The target is a DUF721 domain-containing protein from the Parcubacteria group.

Target sequence: MFRSIQTRIIKRAQGLKSTALAQKNLDSVIRSFLAEEFGEVGQRLPFTVKLENKKLYVATQSKAAANELVLRSAKLARKMADNNFTIEAISVT

Starting antibody Fv, with each chain numbered sequentially: VH: EVQLVQSGAELKKPGESLKISCKASGYSFTDHWIVWVRQMPGEGLEWMGSILPGFSFARYSLSFEGRVTFSVDKSTTTAYLQWSSLKVSDSAIYYCARDPLNFIDPTGLDPWGQGTLVTVSS VL: DIVMTQSPSSLSASVGDRVTITCRASQSIGNYLNWYQQKPGKAPKVLIYAASKLQSGIPSRFSGSGSGSHFTLTISSLQPEDFATYYCQEDFSLEPLTFGQGTKVEIK

Predicted complex (target, then binder):
Amino acid sequence: MFRSIQTRIIKRAQGLKSTALAQKNLDSVIRSFLAEEFGEVGQRLPFTVKLENKKLYVATQSKAAANELVLRSAKLARKMADNNFTIEAISVT
Amino acid sequence: EVQLVQSGAELKKPGESLKISCKASGYSFTDHWIVWVRQMPGEGLEWMGSILPGFSFARYSLSFEGRVTFSVDKSTTTAYLQWSSLKVSDSAIYYCARDPLNFIDPTGLDPWGQGTLVTVSS
Amino acid sequence: DIVMTQSPSSLSASVGDRVTITCRASQSIGNYLNWYQQKPGKAPKVLIYAASKLQSGIPSRFSGSGSGSHFTLTISSLQPEDFATYYCQEDFSLEPLTFGQGTKVEIK
Repeated sequence: MFRSIQTRIIKRAQGLKSTALAQKNLDSVIRSFLAEEFGEVGQRLPFTVKLENKKLYVATQSKAAANELVLRSAKLARKMADNNFTIEAISVT
Repeated sequence: EVQLVQSGAELKKPGESLKISCKASGYSFTDHWIVWVRQMPGEGLEWMGSILPGFSFARYSLSFEGRVTFSVDKSTTTAYLQWSSLKVSDSAIYYCARDPLNFIDPTGLDPWGQGTLVTVSS
Repeated sequence: DIVMTQSPSSLSASVGDRVTITCRASQSIGNYLNWYQQKPGKAPKVLIYAASKLQSGIPSRFSGSGSGSHFTLTISSLQPEDFATYYCQEDFSLEPLTFGQGTKVEIK
């Protein structure tokens, strides 16, 4: 009983650190994709991203970038999977 | 009805701080960008920057980065534009507007707030 | 950054006239171009989006055309309420929402 409770507390703390690392890795994967697809523009494009319930949310406030991300969404999903992120949908704003 | 209602006119002196507001109603505040636009007397429209309330993610034009700060209060569905130290050259009308980035049915900026006149004089 | 240049800067016209305003972008922006109308003391309102699509509630005498780097707003028969300043705005670049300098339409 005591070991089980202590193990759960340790796993919760490790889960919080893993979530922060996963977000940093997510940001890096998205930046890499943008740079590969759009070159120097992709390297500089401001964005934020989150992944919730296998739905990727990307915010750029660029309608051109949003359109290109949607058009290339299959390629993005493959790059995400190669980096251990699973997505079933993309929302771009 | 989708509305943006801005705070009233301000008369300030150089060096003073100022925070003006833009109250949103009639839509999901967290889902759309709020855009700030400056119009100097007798001049055109100038994008200052934008904030996405759901992410608290702000973008600033190069001309305004470091000059102003955008913030939001999600509980009151209000966006804020703030100066730490006003200059006479900050005298202008300031608009907020919603960017309804609906990828299926995009439009331009709609609606706009009524504007806030800021006058900075010694 | 993209520079948006409108011409003319101002024009005088009579009620019933056909009015044409142009907007040029310093680079190709596809159809990511909006048109706004602003009357004195009022906030701007959107007329045209995506270069050619008419906003709901805007009279059909307003039309937009063009793509790439050259765009046109046309008012087919100018009405008294159309005397205003008109702005184009690009929605393409890294710093979106660049406006043209405006075109003032005045009564002759």

All structures and binding effects here are computer predictions rather than measurements.

## Step 1

The first swaps are H:Phe57Ile + L:Asp91Gly + L:Phe92Tyr (H: and L: mark the antibody's heavy and light chains; target residues have no prefix). H:Phe57 lies against Pro46, Phe47 and Thr48, and L:Asp91 forms a salt bridge with Lys63. L:Phe92 touches Ala64 and hydrogen-bonds through its backbone to Ser62.

The calculation strongly disfavors the combination and finds no reliable binding pose. Losing an aromatic surface and a charge pair could explain this, but the effects cannot be separated.

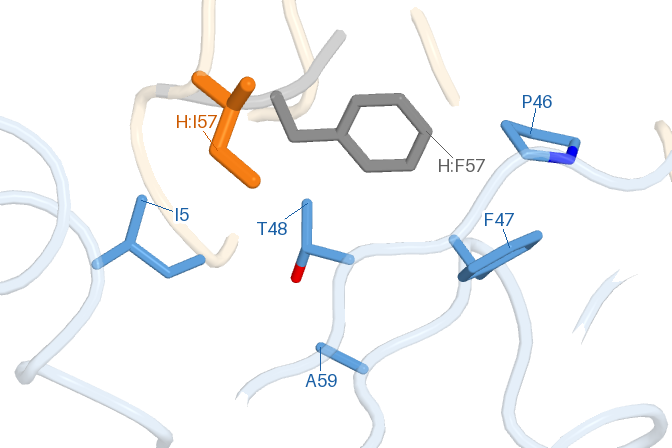
H:Phe57Ile beside Pro46, Phe47 and Thr48, with the old side chain gray, the new one orange and target residues blue. In every panel, a dashed line is a polar contact in that particular model; some don't hold up in repeat predictions, and the text doesn't count them.

## Step 2

Back on the starting design, L:Leu94Trp replaces a CDR-L3 leucine that contacts Val41, Arg44 and Leu45.

This swap is favored and carried forward. The tryptophan keeps Val41 and Leu45, gives up Arg44, and reaches Phe38, Ala64 and Ala65, while the L:Ser93 backbone gains a hydrogen bond to Ser62. The larger ring probably covers more of this nonpolar patch between two helices.

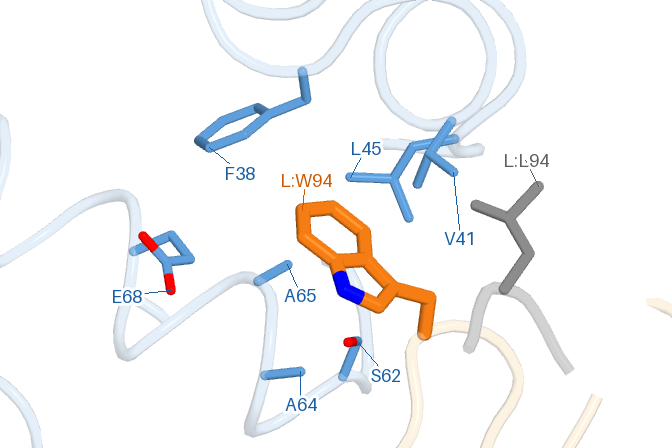
L:Leu94Trp among Phe38, Val41, Leu45, Ala64 and Ala65.

## Step 3

L:Tyr32Ser + L:Asp91Phe + L:Ser93Leu changes the CDR-L1 ring resting on Lys63, that lysine's salt-bridge partner, and the residue bonded to Ser62.

The set is strongly disfavored, and no dependable pose emerges. A likely cause is that Lys63 loses both aromatic cover and a countercharge.

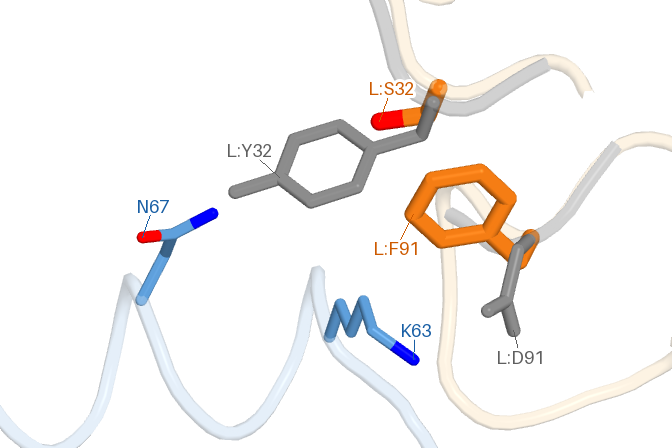
L:Tyr32Ser and L:Asp91Phe near Lys63 and Asn67, overlaid on the earlier pose.

## Step 4

Next comes L:Phe92Tyr + L:Ser93Gly in CDR-L3. In the best design so far, L:Phe92 touches Ala64 and shares a backbone hydrogen bond with it, while L:Ser93 bonds to Ser62.

The calculation favors the pair, so both stay. L:Tyr92 has packing contacts and backbone hydrogen bonds with both Lys63 and Ala64, and L:Gly93 retains the Ser62 bond. Glycine's flexibility may help the two backbones align, though this step isolates neither swap.

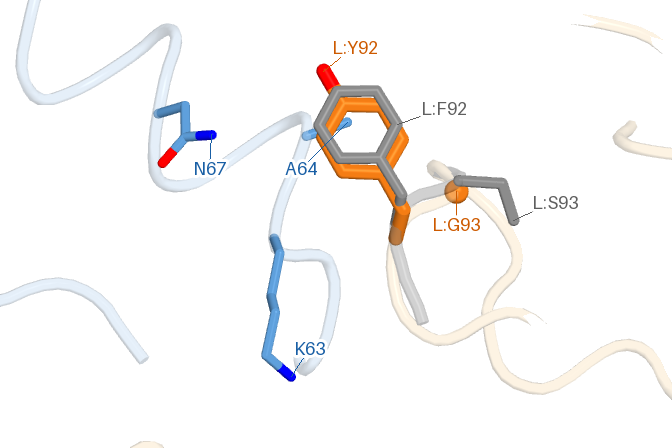
L:Phe92Tyr + L:Ser93Gly next to Lys63, Ala64 and Asn67.

## Step 5

H:Phe57Met + L:Asp91Lys + L:Gly93Ser replaces the ring over Pro46 to Thr48, reverses the charge facing Lys63, and restores serine beside Ser62.

This variant is heavily disfavored and cannot be placed with confidence. Repulsion between the two lysines is a plausible contributor.

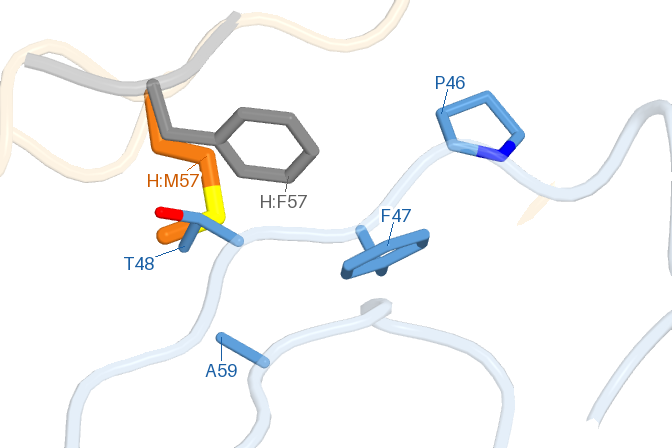
H:Phe57Met near Pro46, Phe47 and Thr48, superimposed on the earlier pose.

## Step 6

H:Phe57Pro alters only the CDR-H2 residue covering Pro46, Phe47 and Thr48.

Even alone, it is strongly disfavored, leaving no trustworthy pose. Proline removes the aromatic surface and constrains the backbone, so either lost packing or a distorted loop could be responsible.

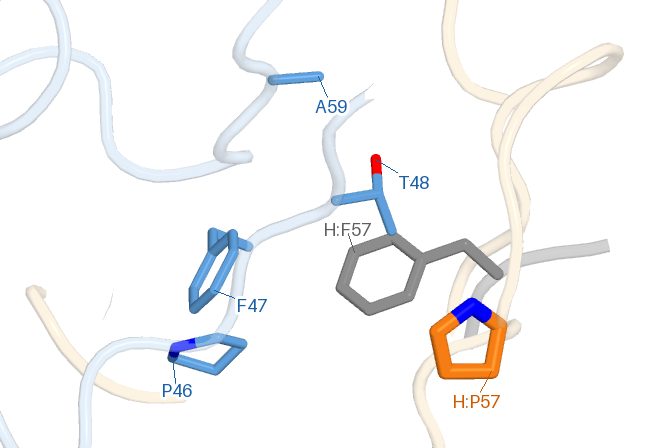
H:Phe57Pro alongside Pro46, Phe47, Thr48 and Ala59.

## Step 7

L:Tyr92Trp + L:Gly93Pro changes the two residues whose backbones bond to Ser62, Lys63 and Ala64.

The calculation disfavors this by a wide margin, and the binding geometry is uncertain. A rigid proline next to a bulkier ring may prevent the loop shape those bonds require.

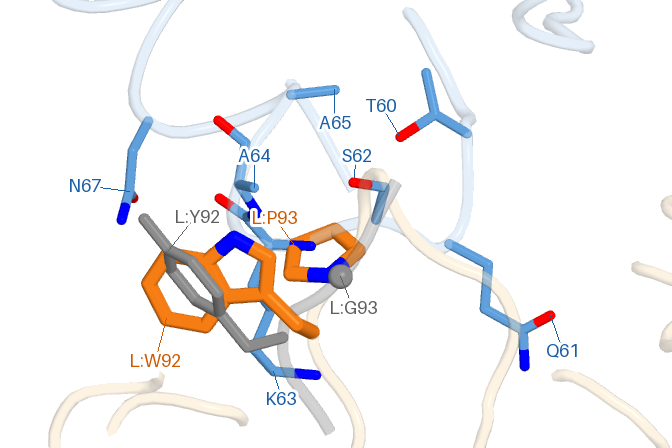
L:Tyr92Trp + L:Gly93Pro laid onto the earlier pose near Ser62, Lys63 and Ala64.

## Step 8

In H:Phe55Asp + L:Asp91Tyr, the outgoing phenylalanine rests on the strand residues Thr48 and Lys50, and the outgoing aspartate pairs with Lys63.

The pair is disfavored. The pose shifts, with H:Asp55 near the like-charged Asp27 and L:Tyr91 making a backbone hydrogen bond to Lys63 in place of the salt bridge. H:Phe57 loses Phe47 and Thr48, and H:Arg59 loses its bond to Thr60. New packing by H:Trp33 and H:Leu52 apparently cannot offset these losses and the poorer charge match.

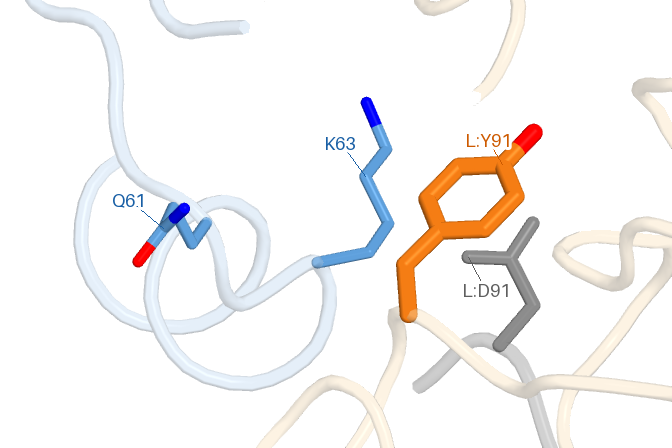
L:Asp91Tyr beside Gln61 and Lys63.

## Step 9

H:Trp33Val + L:Pro96Phe changes two neighbors of Gln61. The CDR-H1 tryptophan spans Ala59, Thr60 and Gln61, and the CDR-L3 proline touches Gln61.

Strongly disfavored by the calculation, this variant has no convincing pose. Shrinking one side chain while enlarging the other may spoil the fit around the glutamine.

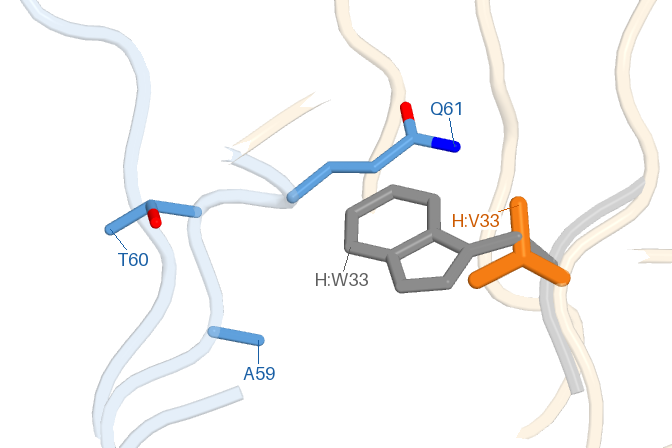
H:Trp33Val by Ala59, Thr60 and Gln61, overlaid on the earlier pose.

## Step 10

H:Leu101Gly + L:Tyr32Trp removes a CDR-H3 side chain touching Thr93 and enlarges the ring on Lys63.

The result is favored and becomes the best design so far. L:Trp32 still lies against Lys63, while H:Gly101 makes no lasting target contact. These contacts do not explain the gain, and either swap could account for it.

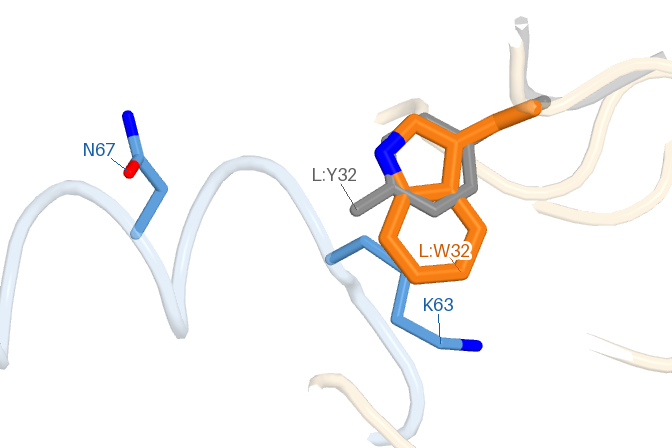
L:Tyr32Trp with Lys63 and Asn67.

## Step 11

L:Tyr92Phe takes the hydroxyl off the residue that contacts and bonds to Lys63 and Ala64.

The calculation is essentially indifferent, so tyrosine stays. Phenylalanine makes the same contacts, suggesting that the hydroxyl is dispensable and that L:Gly93 may have mattered more in step 4.

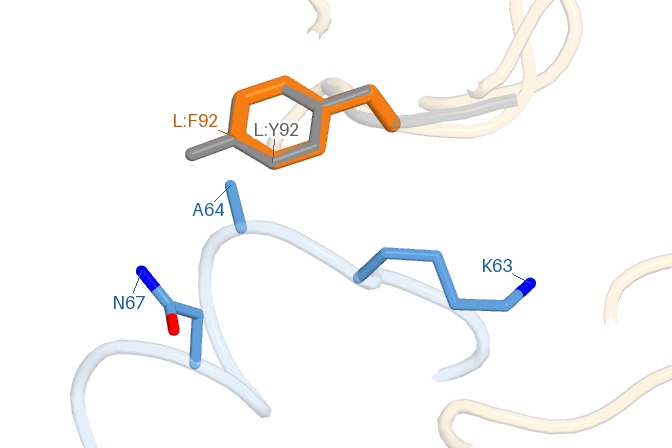
L:Tyr92Phe near Lys63, Ala64 and Asn67.

## Step 12

H:Asn102Lys + L:Leu97Pro involves residues that only graze Lys63 and Gln61, respectively.

Together they are strongly disfavored. Neither new residue holds a target contact, H:Ser50 trades its hydrogen bond to Gln61 for simple packing, and L:Tyr92 loses Lys63. Proline may distort CDR-L3, or the added positive charge may be unwelcome near Lys63.

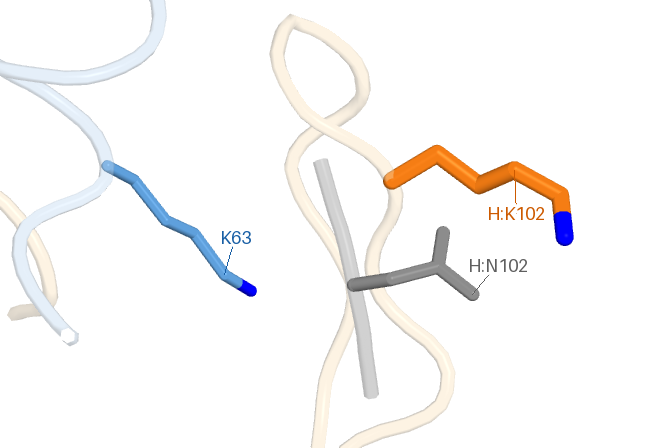
H:Asn102Lys shown with Lys63.

## Step 13

The swaps are H:Leu52Ile + H:Phe103Leu + L:Trp32Tyr. H:Leu52 brushes Ala59 and Thr93, H:Phe103 sits against the helix at Lys63, Ala66 and Asn67, and L:Trp32 covers Lys63.

The calculation favors this set, and all three are kept. Each retains its predecessor's contacts, while H:Phe55 adds Ala59 and L:Asp91 adds packing against Lys63. Reshaped side chains may let their neighbors settle closer, but no single swap can take the credit.

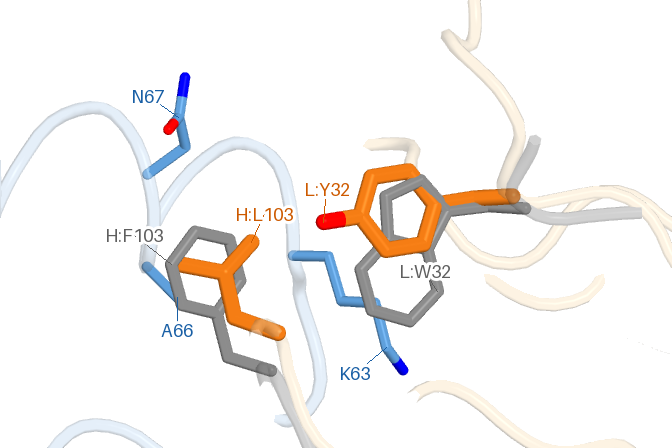
H:Phe103Leu and L:Trp32Tyr around Lys63, Ala66 and Asn67.

## Step 14

H:Val35Leu + L:Tyr32Pro enlarges a residue in marginal contact with Gln61 and replaces the ring on Lys63.

This is strongly disfavored. H:Leu35 still only skims Gln61, but L:Pro32 has no stable contact, L:Tyr92 loses both backbone bonds, and H:Asp99 switches from Gln61 to a salt bridge with Lys63. Losing the aromatic ring probably loosens the surrounding network.

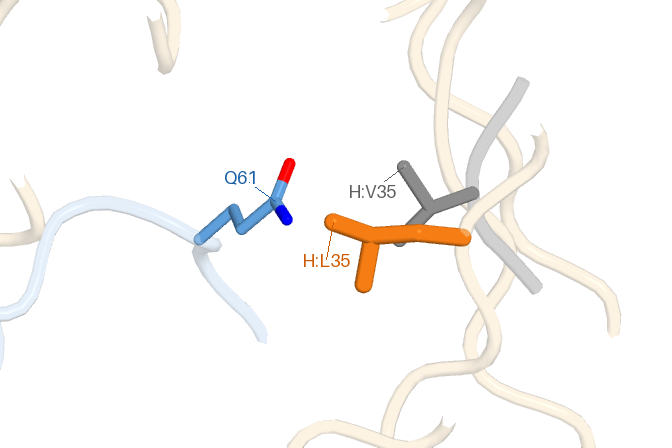
H:Val35Leu next to Gln61.

## Step 15

L:Pro96Ile replaces the proline lying against Gln61.

The calculation disfavors it. Isoleucine makes no steady contact and L:Tyr92 lets go of Lys63, although L:Glu95 gains a salt bridge to Arg44. Proline likely helps hold CDR-L3 in shape.

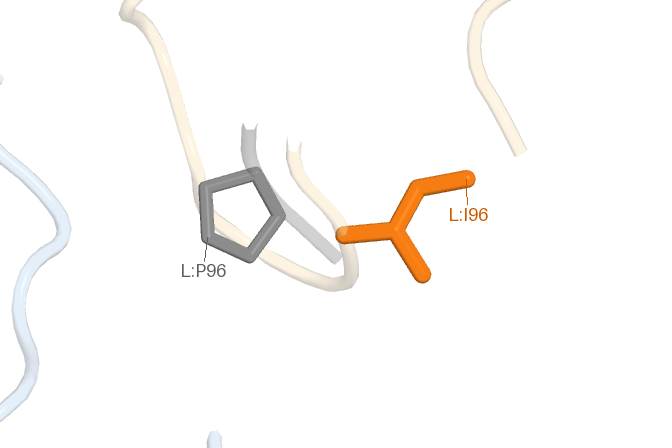
L:Pro96Ile with the old binder laid onto the new pose and no target residue near enough to draw.

## Step 16

H:Pro106Leu + L:Tyr32Arg changes a CDR-H3 proline just within reach of Lys63 and the tyrosine against that lysine.

The combination is strongly disfavored. H:Leu106 has no consistent contact, L:Arg32 hardly meets Lys63, and both H:Leu103 and L:Tyr92 lose it. New polar contacts elsewhere seem insufficient to make up for replacing a ring with a like charge.

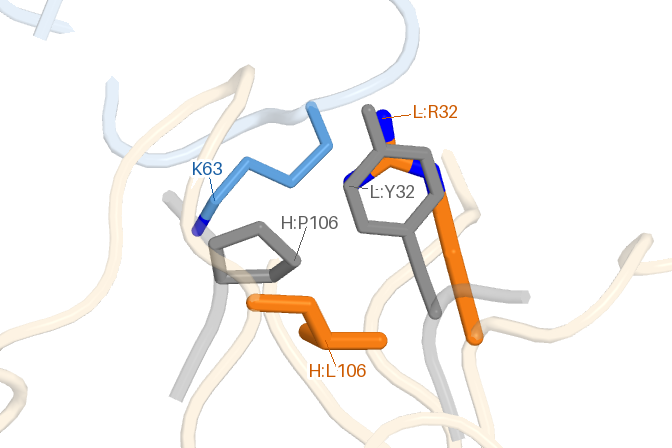
L:Tyr32Arg and H:Pro106Leu around Lys63.

## The resulting design and what the target wants

The best design overall comes from step 13 and is strongly favored over the start by the calculation. It carries H:Leu52Ile + H:Leu101Gly + H:Phe103Leu + L:Phe92Tyr + L:Ser93Gly + L:Leu94Trp.

Final sequence: VH: EVQLVQSGAELKKPGESLKISCKASGYSFTDHWIVWVRQMPGEGLEWMGSIIPGFSFARYSLSFEGRVTFSVDKSTTTAYLQWSSLKVSDSAIYYCARDPGNLIDPTGLDPWGQGTLVTVSS VL: DIVMTQSPSSLSASVGDRVTITCRASQSIGNYLNWYQQKPGKAPKVLIYAASKLQSGIPSRFSGSGSGSHFTLTISSLQPEDFATYYCQEDYGWEPLTFGQGTKVEIK

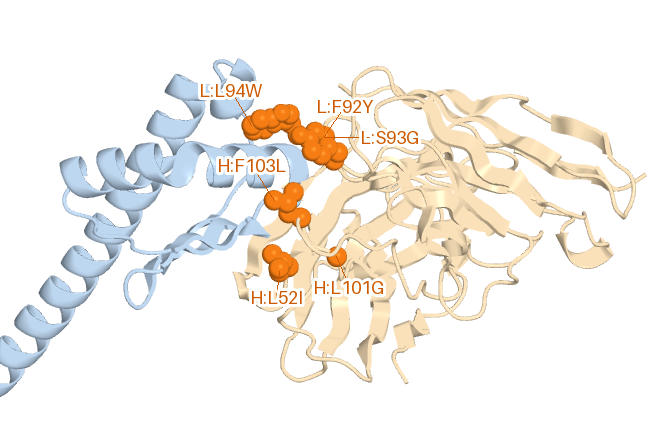
The final complex, with the target pale blue, the binder pale orange and side chains that differ from the start as orange spheres.

The predictions favor a binder built around Gln61 to Ala64. Lys63 is best served by an acid at L:91, an aromatic ring at L:32 and a hydrophobic residue at H:103. Gln61 sits against H:Trp33 and L:Pro96, with hydrogen bonds to H:Ser50 and H:Asp99. Tyrosine or phenylalanine at L:92, followed by glycine, supports backbone bonding to this stretch. On the flanks, the predictions favor tryptophan at L:94 for the Phe38, Val41 and Leu45 patch, and phenylalanines at H:55 and H:57 for the surface around Thr48.

For predicted binding, avoid proline at H:57 and isoleucine at L:96, each disfavored alone. Evidence from combined swaps also argues against losing L:Asp91, shrinking H:Trp33, adding positive charge near Lys63, placing an acid at H:55, or introducing proline at L:32, L:93 or L:97.